# Edits to an antibody Fv against UDP-N-acetylmuramate-L-alanine ligase

The binder covers a surface of loops and short helices on UDP-N-acetylmuramate-L-alanine ligase from Bacteroidota, where acidic, polar and hydrophobic side chains lie together. All structures and binding effects described here are computed, not measured.

Target sequence: MDFSKVKSVYFIGIGGIGMSALARYFKANGYAVAGYDRAQTVLIDELQKEGIEICFEDELALISDVYKNPLSTLVVYTPAVSLEHEQLCYFSSHSFTIKKRSEVLGLLTCRKKGICVAGTHGKTTISTMVLIC

Starting Fv: VH: QVQLQESGPGLVQPSQSLSITCTVSGFSSDFQVDHWVRQSPGKGLEWLGVIQQNGLEYYNAAFISRLSISKDNSKSQVFFKMNSLQTNDTAIYFCVRKDVLRKDKQYWGQGTLVTVSA VL: DVLMTQTPLSLPVSLGDQASISCRSSQTSDSSDAPEYMEWYLQKPGQSPKLLIYKVSKRASGVPDRFSGSGSGTDFTLKISRVEAADLGVYYCFQAPYELYTFGGGTKLEIK

Structure prediction before any mutation:
Amino acid sequence: MDFSKVKSVYFIGIGGIGMSALARYFKANGYAVAGYDRAQTVLIDELQKEGIEICFEDELALISDVYKNPLSTLVVYTPAVSLEHEQLCYFSSHSFTIKKRSEVLGLLTCRKKGICVAGTHGKTTISTMVLIC
Amino acid sequence: QVQLQESGPGLVQPSQSLSITCTVSGFSSDFQVDHWVRQSPGKGLEWLGVIQQNGLEYYNAAFISRLSISKDNSKSQVFFKMNSLQTNDTAIYFCVRKDVLRKDKQYWGQGTLVTVSA
Amino acid sequence: DVLMTQTPLSLPVSLGDQASISCRSSQTSDSSDAPEYMEWYLQKPGQSPKLLIYKVSKRASGVPDRFSGSGSGTDFTLKISRVEAADLGVYYCFQAPYELYTFGGGTKLEIK
Repeated sequence: MDFSKVKSVYFIGIGGIGMSALARYFKANGYAVAGYDRAQTVLIDELQKEGIEICFEDELALISDVYKNPLSTLVVYTPAVSLEHEQLCYFSSHSFTIKKRSEVLGLLTCRKKGICVAGTHGKTTISTMVLIC
Repeated sequence: QVQLQESGPGLVQPSQSLSITCTVSGFSSDFQVDHWVRQSPGKGLEWLGVIQQNGLEYYNAAFISRLSISKDNSKSQVFFKMNSLQTNDTAIYFCVRKDVLRKDKQYWGQGTLVTVSA
Repeated sequence: DVLMTQTPLSLPVSLGDQASISCRSSQTSDSSDAPEYMEWYLQKPGQSPKLLIYKVSKRASGVPDRFSGSGSGTDFTLKISRVEAADLGVYYCFQAPYELYTFGGGTKLEIK
């Protein structure tokens, strides 16, 4: 996927600490941002106040049309989400670019030609927490 | 009727590779995931890995260095390969297909016994 | 790593008794946004496991209403209100939403 063509980012599992940080990053940089999470939390409430649309049911109808263009929509998911997730299966079946949280962090830091440290730690539960550029 | 059938070698020597083919018939959904599960003699179920229709996959961390799952959607087949078998890999191996949109719809193969013996 | 602790390992009952089986998942700091996908299975001797409960509390097709699932967060329970001979076997819980799918260790439901 050509990142210069990305206009929208959809997050599956948006309420995690690392996922919400990425969501805020893209929102602050002018992208349309929306996502799914299973529960209303304080962090989710904060994201919604920042203008990020969040759904709480795993239903295809809850994905806004803005996020249904595989040429301009980046999908970001957390490995904690089941591969039986309906929205995730929809995106993967329709040729969307789908990246793990850690892959997106790596892409952002490598585009700036920084030194990427997270790869040495990043295969398990904390894989996306520390990137140094 | 949806049927899953595992085809495997039966007997394998230590250090060899295991290949099992799961052939699926009668299934007509575009939203599917395929799991591999094993059960050692006298022990419980152990989840090994999963692959989505279009190739997203997770593996049990204990197996990720020696396990691969792949599929051929045109033939309705799912492939399981595990390297460097040892005697404690002796088990019944199951393929399992789940319908993502009808989560009450799950289809288990009958299982294939793989014995790892010198 | 996610662990599923299933208790008891063996549950002797008389027919007509109520039975209760528990599963507790361990959680990591990275799992706060995972959906809950708890399933319960029954495996009878010589058979493949069969789905009883999905999404914590929903009964699969053909499963009698004496089976009920409940729970949230890390603690989940399967109850059988009146045990019948057809209910004997090994029960497994299975959780999907953490980085790795995990079965519980199993509970053998058997007659005293």

Numbering is sequential along each chain. Binder residues are marked heavy or light; all others belong to the target.

## The loop from Pro79 to Glu84 and its surroundings

The first candidate changes light aspartate 33 to tryptophan and light tyrosine 101 to glutamate. The aspartate contacts Gly13 and Gly16 near Asp37; the tyrosine hydrogen-bonds to Ser82 and the Leu83 backbone. Predicted binding is weaker than for the starting design. No reliable pose emerges, so lost hydrogen bonds are only a possible cause.

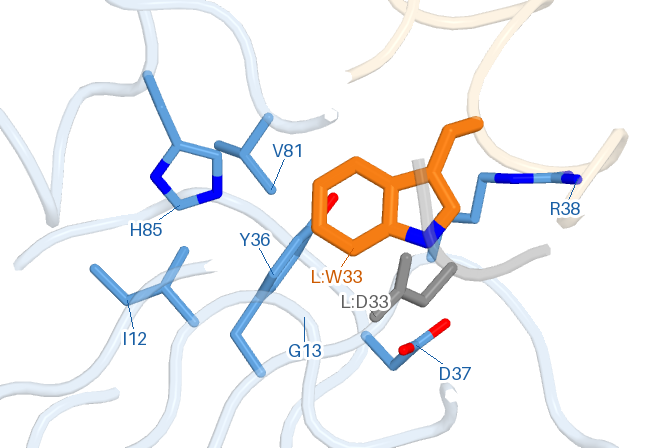
Light aspartate 33 to tryptophan, overlaid on the earlier pose near Gly13 and Asp37, with old side chain gray, new orange and target blue. Each close-up shows one of several predicted models, with close polar atoms joined by dashes; a bond that most other predictions lack is treated as absent in the text.

The next candidate changes heavy glutamine 52 to leucine, light aspartate 33 to glutamate and light proline 35 to asparagine. The glutamine hydrogen-bonds to Ser92 and the Leu83 backbone, and the proline rests on Tyr36. The combination is predicted to diminish binding, with a pose too uncertain to show why.

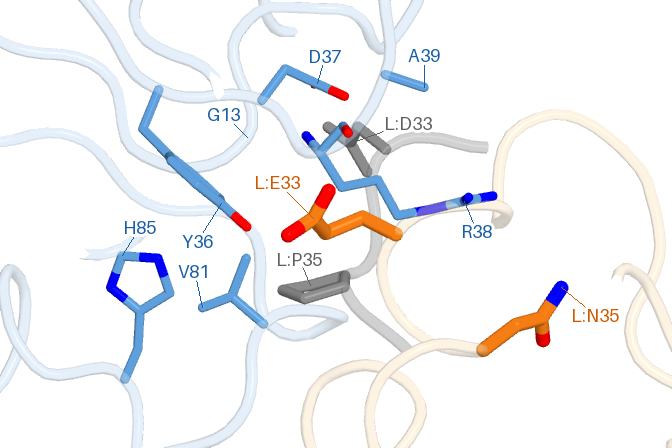
Light aspartate 33 to glutamate and proline 35 to asparagine, overlaid on the earlier pose near Tyr36.

Heavy histidine 35 to arginine and heavy tyrosine 58 to aspartate replace residues that hydrogen-bond, respectively, to Glu84 and the Pro79 and Val81 backbones. The pair is predicted to boost binding, and this candidate becomes the current lead. The pose shifts: the arginine forms a salt bridge with Glu84, the aspartate touches Leu83, heavy Lys103 pairs with Glu86, and light Lys55 with Glu59. Better charge matching probably contributes, though neither edit is isolated.

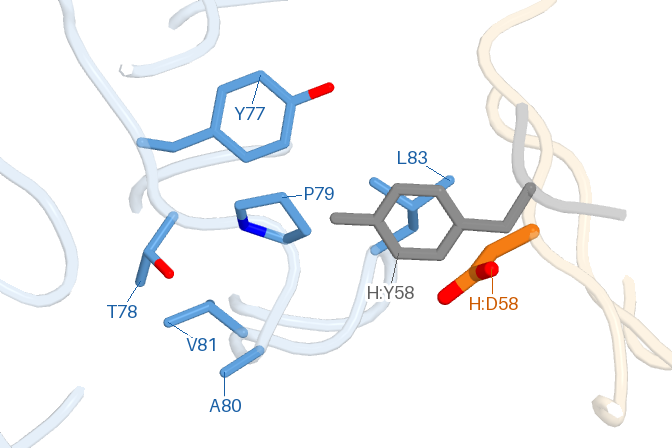
Heavy tyrosine 58 to aspartate, beside Pro79, Val81 and Leu83.

Heavy glutamine 52 to leucine returns with light serine 31 to aspartate. The glutamine contacts Leu83, Cys89 and Ser92; the serine has no lasting partner. Predicted binding is about the same, so the lead stands. Leucine packs against the same residues, and new bonds from heavy Asn54 to Ser92 may offset the glutamine's lost hydrogen bonds.

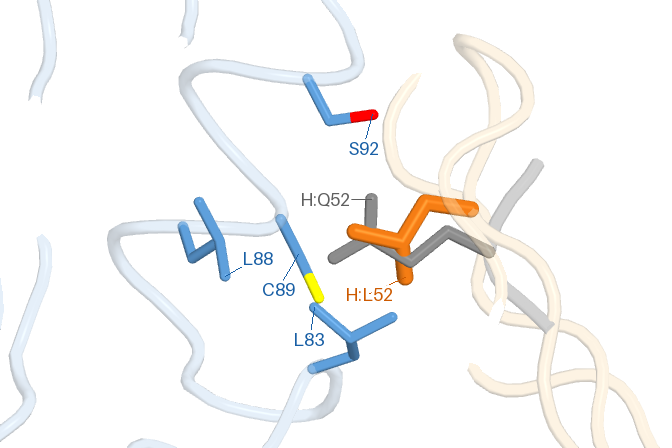
Heavy glutamine 52 to leucine, among Leu83, Cys89 and Ser92.

Light serine 32 to glycine and light tyrosine 98 to glutamine alter a residue grazing Arg38 and one lying against Arg38 and Val81. Predicted binding holds level. Glycine hydrogen-bonds to Arg38 and glutamine to the Pro79 and Val81 backbones, perhaps balancing the loss of light Lys55's salt bridge.

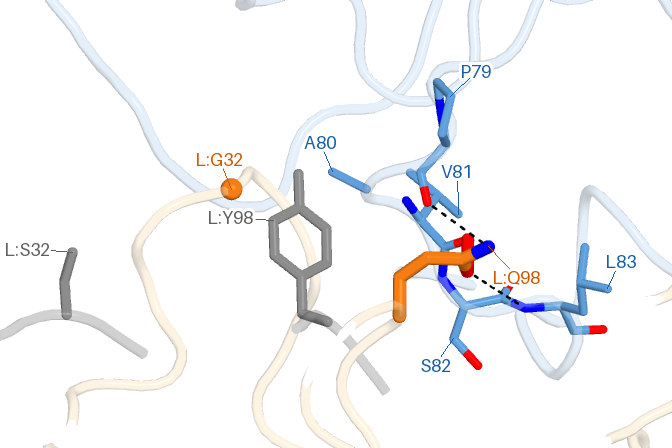
Light tyrosine 98 to glutamine and serine 32 to glycine, with Pro79 and Val81, the old binder overlaid on the new pose.

## The acidic residues and Arg38

Heavy arginine 35 to lysine, light glutamate 36 to asparagine and light lysine 55 to aspartate affect residues facing Glu84, Asp58 and Glu59, respectively. Together they are predicted to destabilize the complex. The new lysine still pairs with Glu84, but the salt bridges to Glu59 and Glu86 disappear, plausibly accounting for the decline.

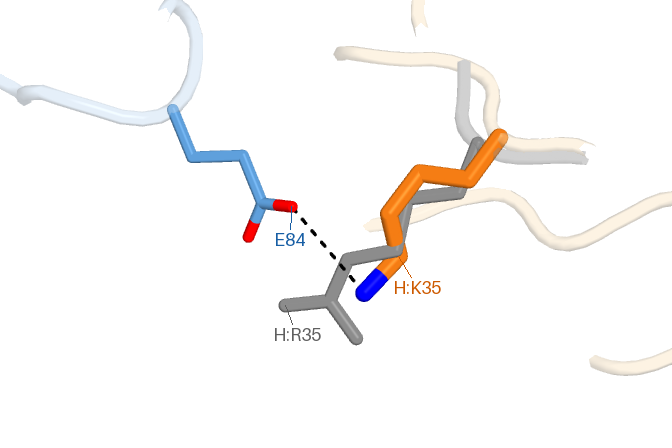
Heavy arginine 35 to lysine, opposite Glu84.

Light aspartate 33 to tryptophan comes with light glutamate 36 to lysine. The aspartate now only brushes Arg38, and the glutamate sits near like-charged Asp58. Predicted binding matches the current lead's. Tryptophan lies against Arg38, while lysine bonds to the Arg38 and Phe56 backbones and pairs with Glu57. Why these additions bring no gain is unclear.

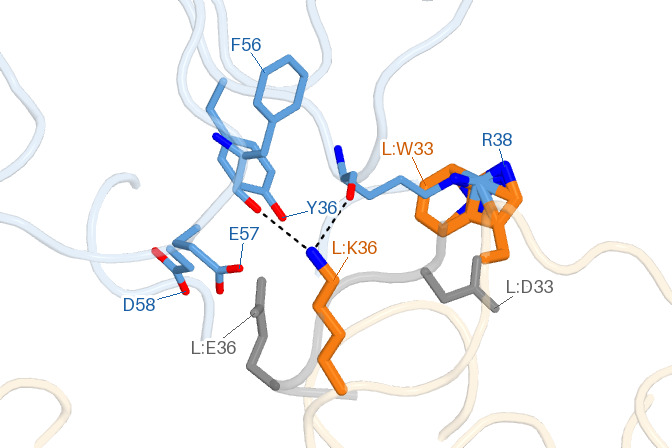
Light glutamate 36 to lysine and aspartate 33 to tryptophan, near Arg38, Phe56 and Glu57.

## The helix around Cys89 and neighboring loops

Heavy valine 100 to isoleucine is paired with light tyrosine 98 to serine. The valine touches Glu86 and Cys89, the tyrosine Arg38 and Val81. Little changes in predicted binding. Isoleucine keeps the valine's partners and serine bonds to the Ala80 backbone, suggesting that both positions tolerate a change of size.

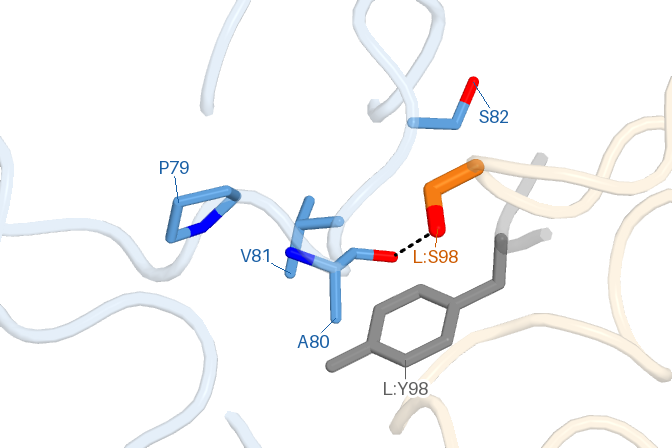
Light tyrosine 98 to serine near Ala80, the old binder overlaid on the new pose.

Another candidate changes heavy phenylalanine 31 to tyrosine and heavy valine 100 to lysine. The phenylalanine lies against Tyr90, Ser93 and His94, the valine against Glu86 and Cys89. Predicted binding is weaker. Tyrosine makes no lasting contact, and lysine trades the valine's packing for a hydrogen bond to Ser93. This helix face appears to prefer nonpolar partners.

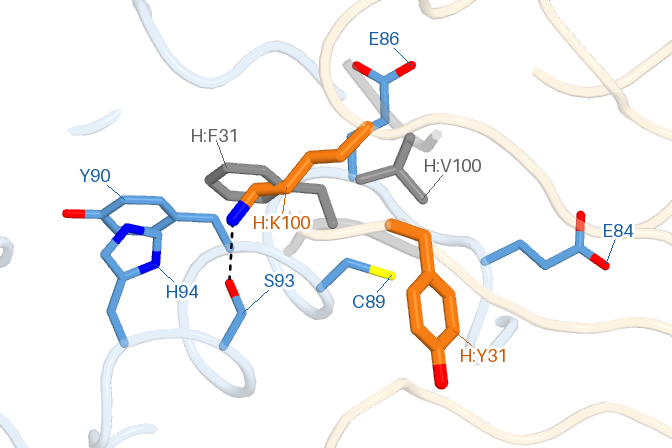
Heavy valine 100 to lysine and phenylalanine 31 to tyrosine, near Cys89, Tyr90 and Ser93.

Three heavy edits follow: glutamine 52 to leucine, leucine 56 to isoleucine and valine 100 to isoleucine. The first two original residues meet Leu83, the leucine only faintly; the valine meets Glu86 and Cys89. Modelled stability is essentially unchanged. Heavy Ile56 reaches Leu83 and Ile98, while heavy Ile100 exchanges Glu86 for Tyr90, so packing may simply be redistributed.

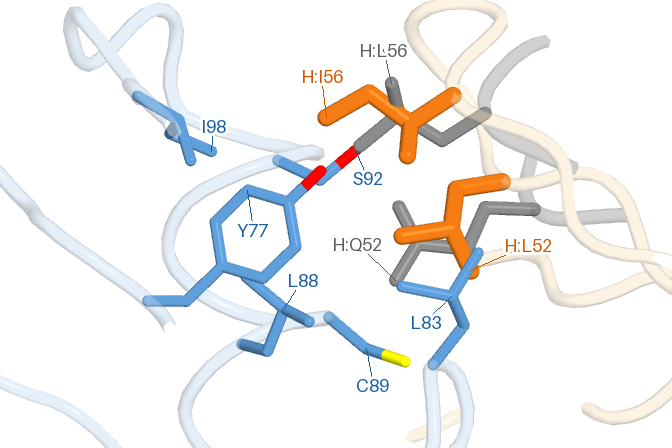
Heavy glutamine 52 to leucine and leucine 56 to isoleucine, near Leu83 and Ile98.

Heavy valine 33 to threonine, heavy glutamine 52 to isoleucine and light lysine 55 to serine replace partners of Glu84, Ser92 and Glu59, respectively. The predicted effect is neutral. Threonine adds a hydrogen bond to Glu84 while staying packed against it, and isoleucine contacts Leu83 and Ser92, possibly compensating for the lost Glu59 bridge.

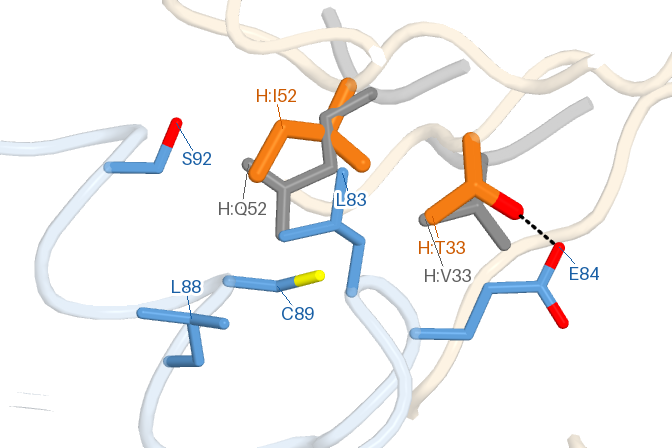
Heavy glutamine 52 to isoleucine and valine 33 to threonine, near Leu83 and Glu84.

Light aspartate 33 to glutamate and light tyrosine 98 to histidine alter two neighbors of Arg38, the tyrosine also touching Val81. Predicted binding stays much the same. Glutamate has no steady partner and histidine only skims Arg38, implying that the original contacts contribute little.

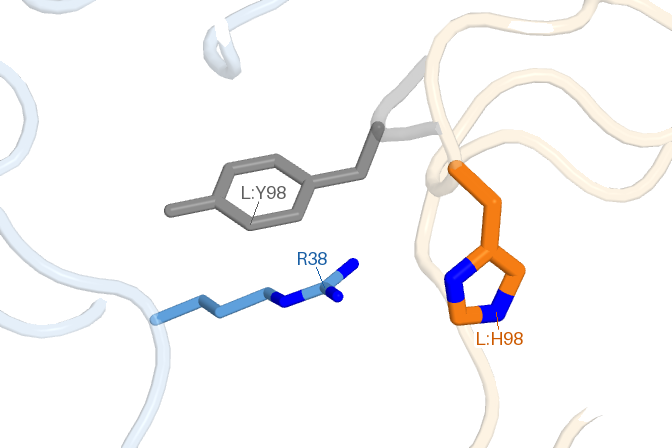
Light tyrosine 98 to histidine near Arg38, the old binder overlaid on the new pose.

Heavy leucine 56 to phenylalanine enlarges a residue grazing Leu83, while light tyrosine 98 to valine shrinks one touching Arg38 and Val81. The complex is predicted to be about as stable as the current lead's. Phenylalanine settles against Leu83 and Ile98 while valine scarcely reaches Val81; the effects may cancel, or both may be small.

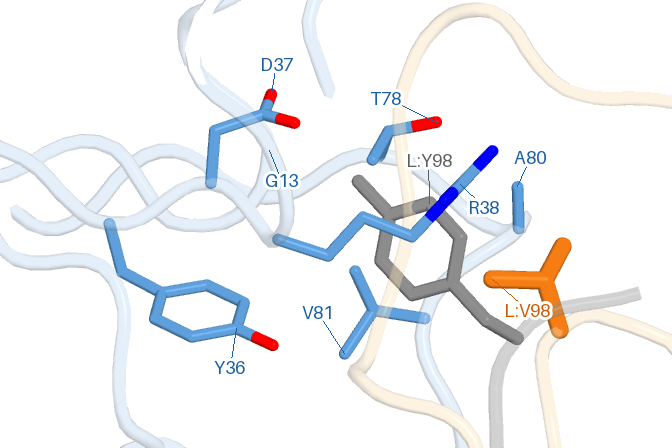
Light tyrosine 98 to valine, near Arg38 and Val81.

Heavy valine 33 to asparagine accompanies light aspartate 33 to methionine. The valine presses against Glu84, and the aspartate lightly touches Arg38. Predicted binding is far weaker. Asparagine hydrogen-bonds to Glu84 without the packing that threonine retains, methionine finds no partner, and heavy Gln52 and heavy Val100 lose contact with Cys89 and Glu86, respectively. Looser central packing is a plausible cause, though either edit could be responsible.

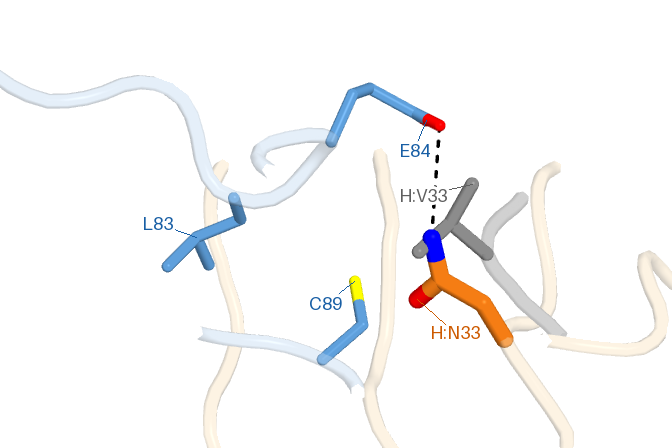
Heavy valine 33 to asparagine, beside Leu83, Glu84 and Cys89.

The following candidate combines heavy phenylalanine 31 to isoleucine, heavy glutamine 52 to leucine and heavy valine 100 to isoleucine. The original residues cover Leu83 and the face from Glu86 to His94. The set is predicted to stabilize the complex and is carried forward. Heavy Ile31 keeps the phenylalanine's partners and adds Cys89, heavy Leu52 reaches Leu88, and heavy Ile100 holds Glu86 and Cys89. Aliphatic side chains probably fit this face well. The latter two edits also occur in neutral candidates, which points toward heavy Ile31 without isolating it.

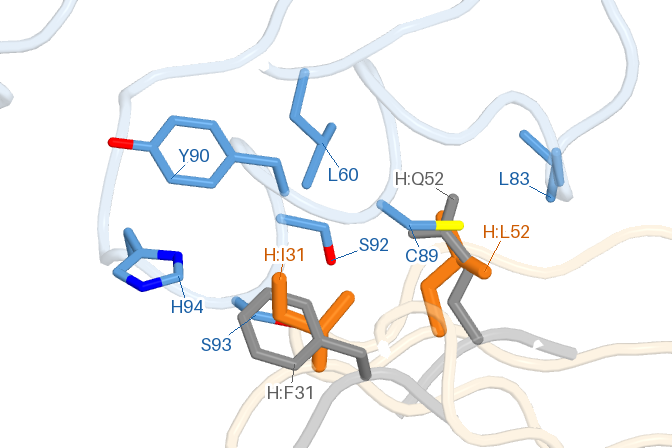
Heavy phenylalanine 31 to isoleucine and glutamine 52 to leucine, near Leu83, Cys89 and Tyr90.

## The rim at Arg38 and Ala80

Light glutamate 36 to arginine and light glutamate 99 to arginine reverse two charges. The first glutamate now has no steady contact; the second touches Pro79 and bonds to the Ala80 backbone. Predicted binding is stronger, making this candidate the current lead. Light Arg36 packs against Arg38 and bonds to the Arg38 and Phe56 backbones, while light Arg99 lacks a lasting partner. Those bonds, and reduced repulsion from an acidic surface, may both help.

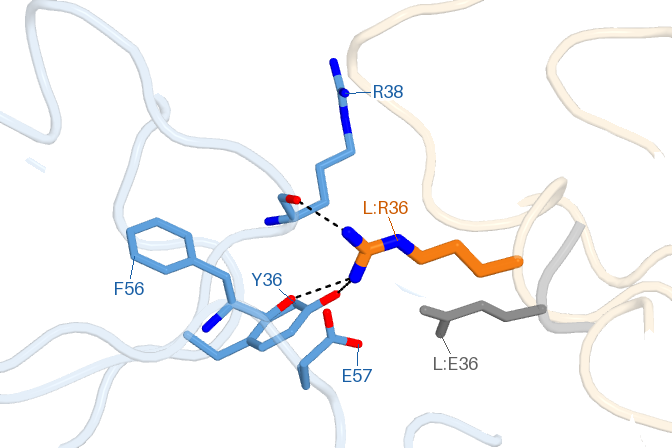
Light glutamate 36 to arginine, beside Arg38 and Phe56.

Light alanine 96 to serine and light tyrosine 98 to aspartate replace a residue brushing Ser82 and one covering Ala80 and Val81. Predicted binding hardly moves, and neither edit is kept. Both positions lose contact, perhaps offset by light Arg99 bonding to the Pro79 backbone.

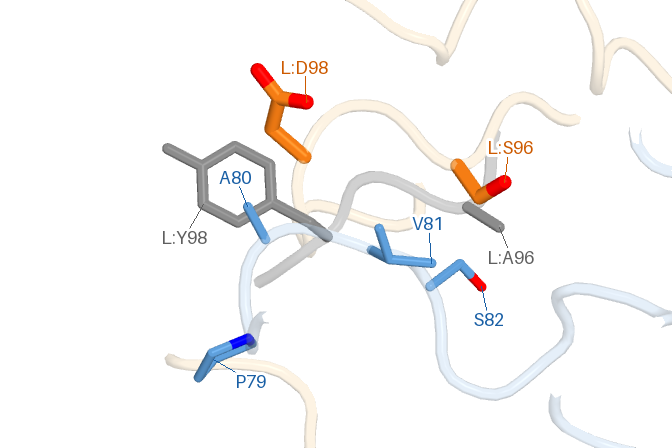
Light tyrosine 98 to aspartate and alanine 96 to serine, near Ala80 and Ser82.

## The whole interface

The best design carries heavy Ile31, Arg35, Leu52, Asp58 and Ile100 with light Arg36 and Arg99. Its interface is modelled with confidence, and its predicted binding is far stronger than the starting design's.

Final Fv: VH: QVQLQESGPGLVQPSQSLSITCTVSGFSSDIQVDRWVRQSPGKGLEWLGVILQNGLEDYNAAFISRLSISKDNSKSQVFFKMNSLQTNDTAIYFCVRKDILRKDKQYWGQGTLVTVSA VL: DVLMTQTPLSLPVSLGDQASISCRSSQTSDSSDAPRYMEWYLQKPGQSPKLLIYKVSKRASGVPDRFSGSGSGTDFTLKISRVEAADLGVYYCFQAPYRLYTFGGGTKLEIK

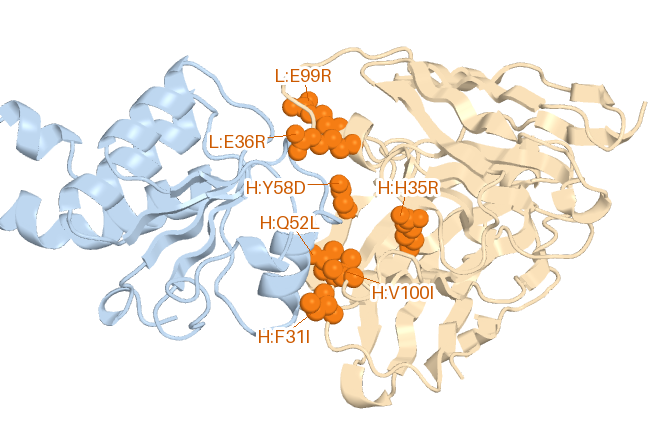
The final complex, with target pale blue, binder pale orange and changed side chains as orange spheres.

The predictions favor aliphatic side chains at heavy 31, 52 and 100, covering Leu83 and the Cys89 helix, and a small branched residue at heavy 33. They also favor positive charge opposite the glutamates: heavy Arg35 and heavy Lys98 at Glu84, and heavy Lys103 and light Lys55 at Glu59 and Glu86. Light Tyr101 retains its hydrogen bonds to Ser82 and Leu83, and arginines at light 36 and 99 help as a pair, while light 98 and heavy 56 tolerate variety.

The predictions argue against polar replacements at heavy 31 and 100, new acids at light 55 or 101, and especially heavy Asn33 with light Met33, although each warning rests on edits made in combination.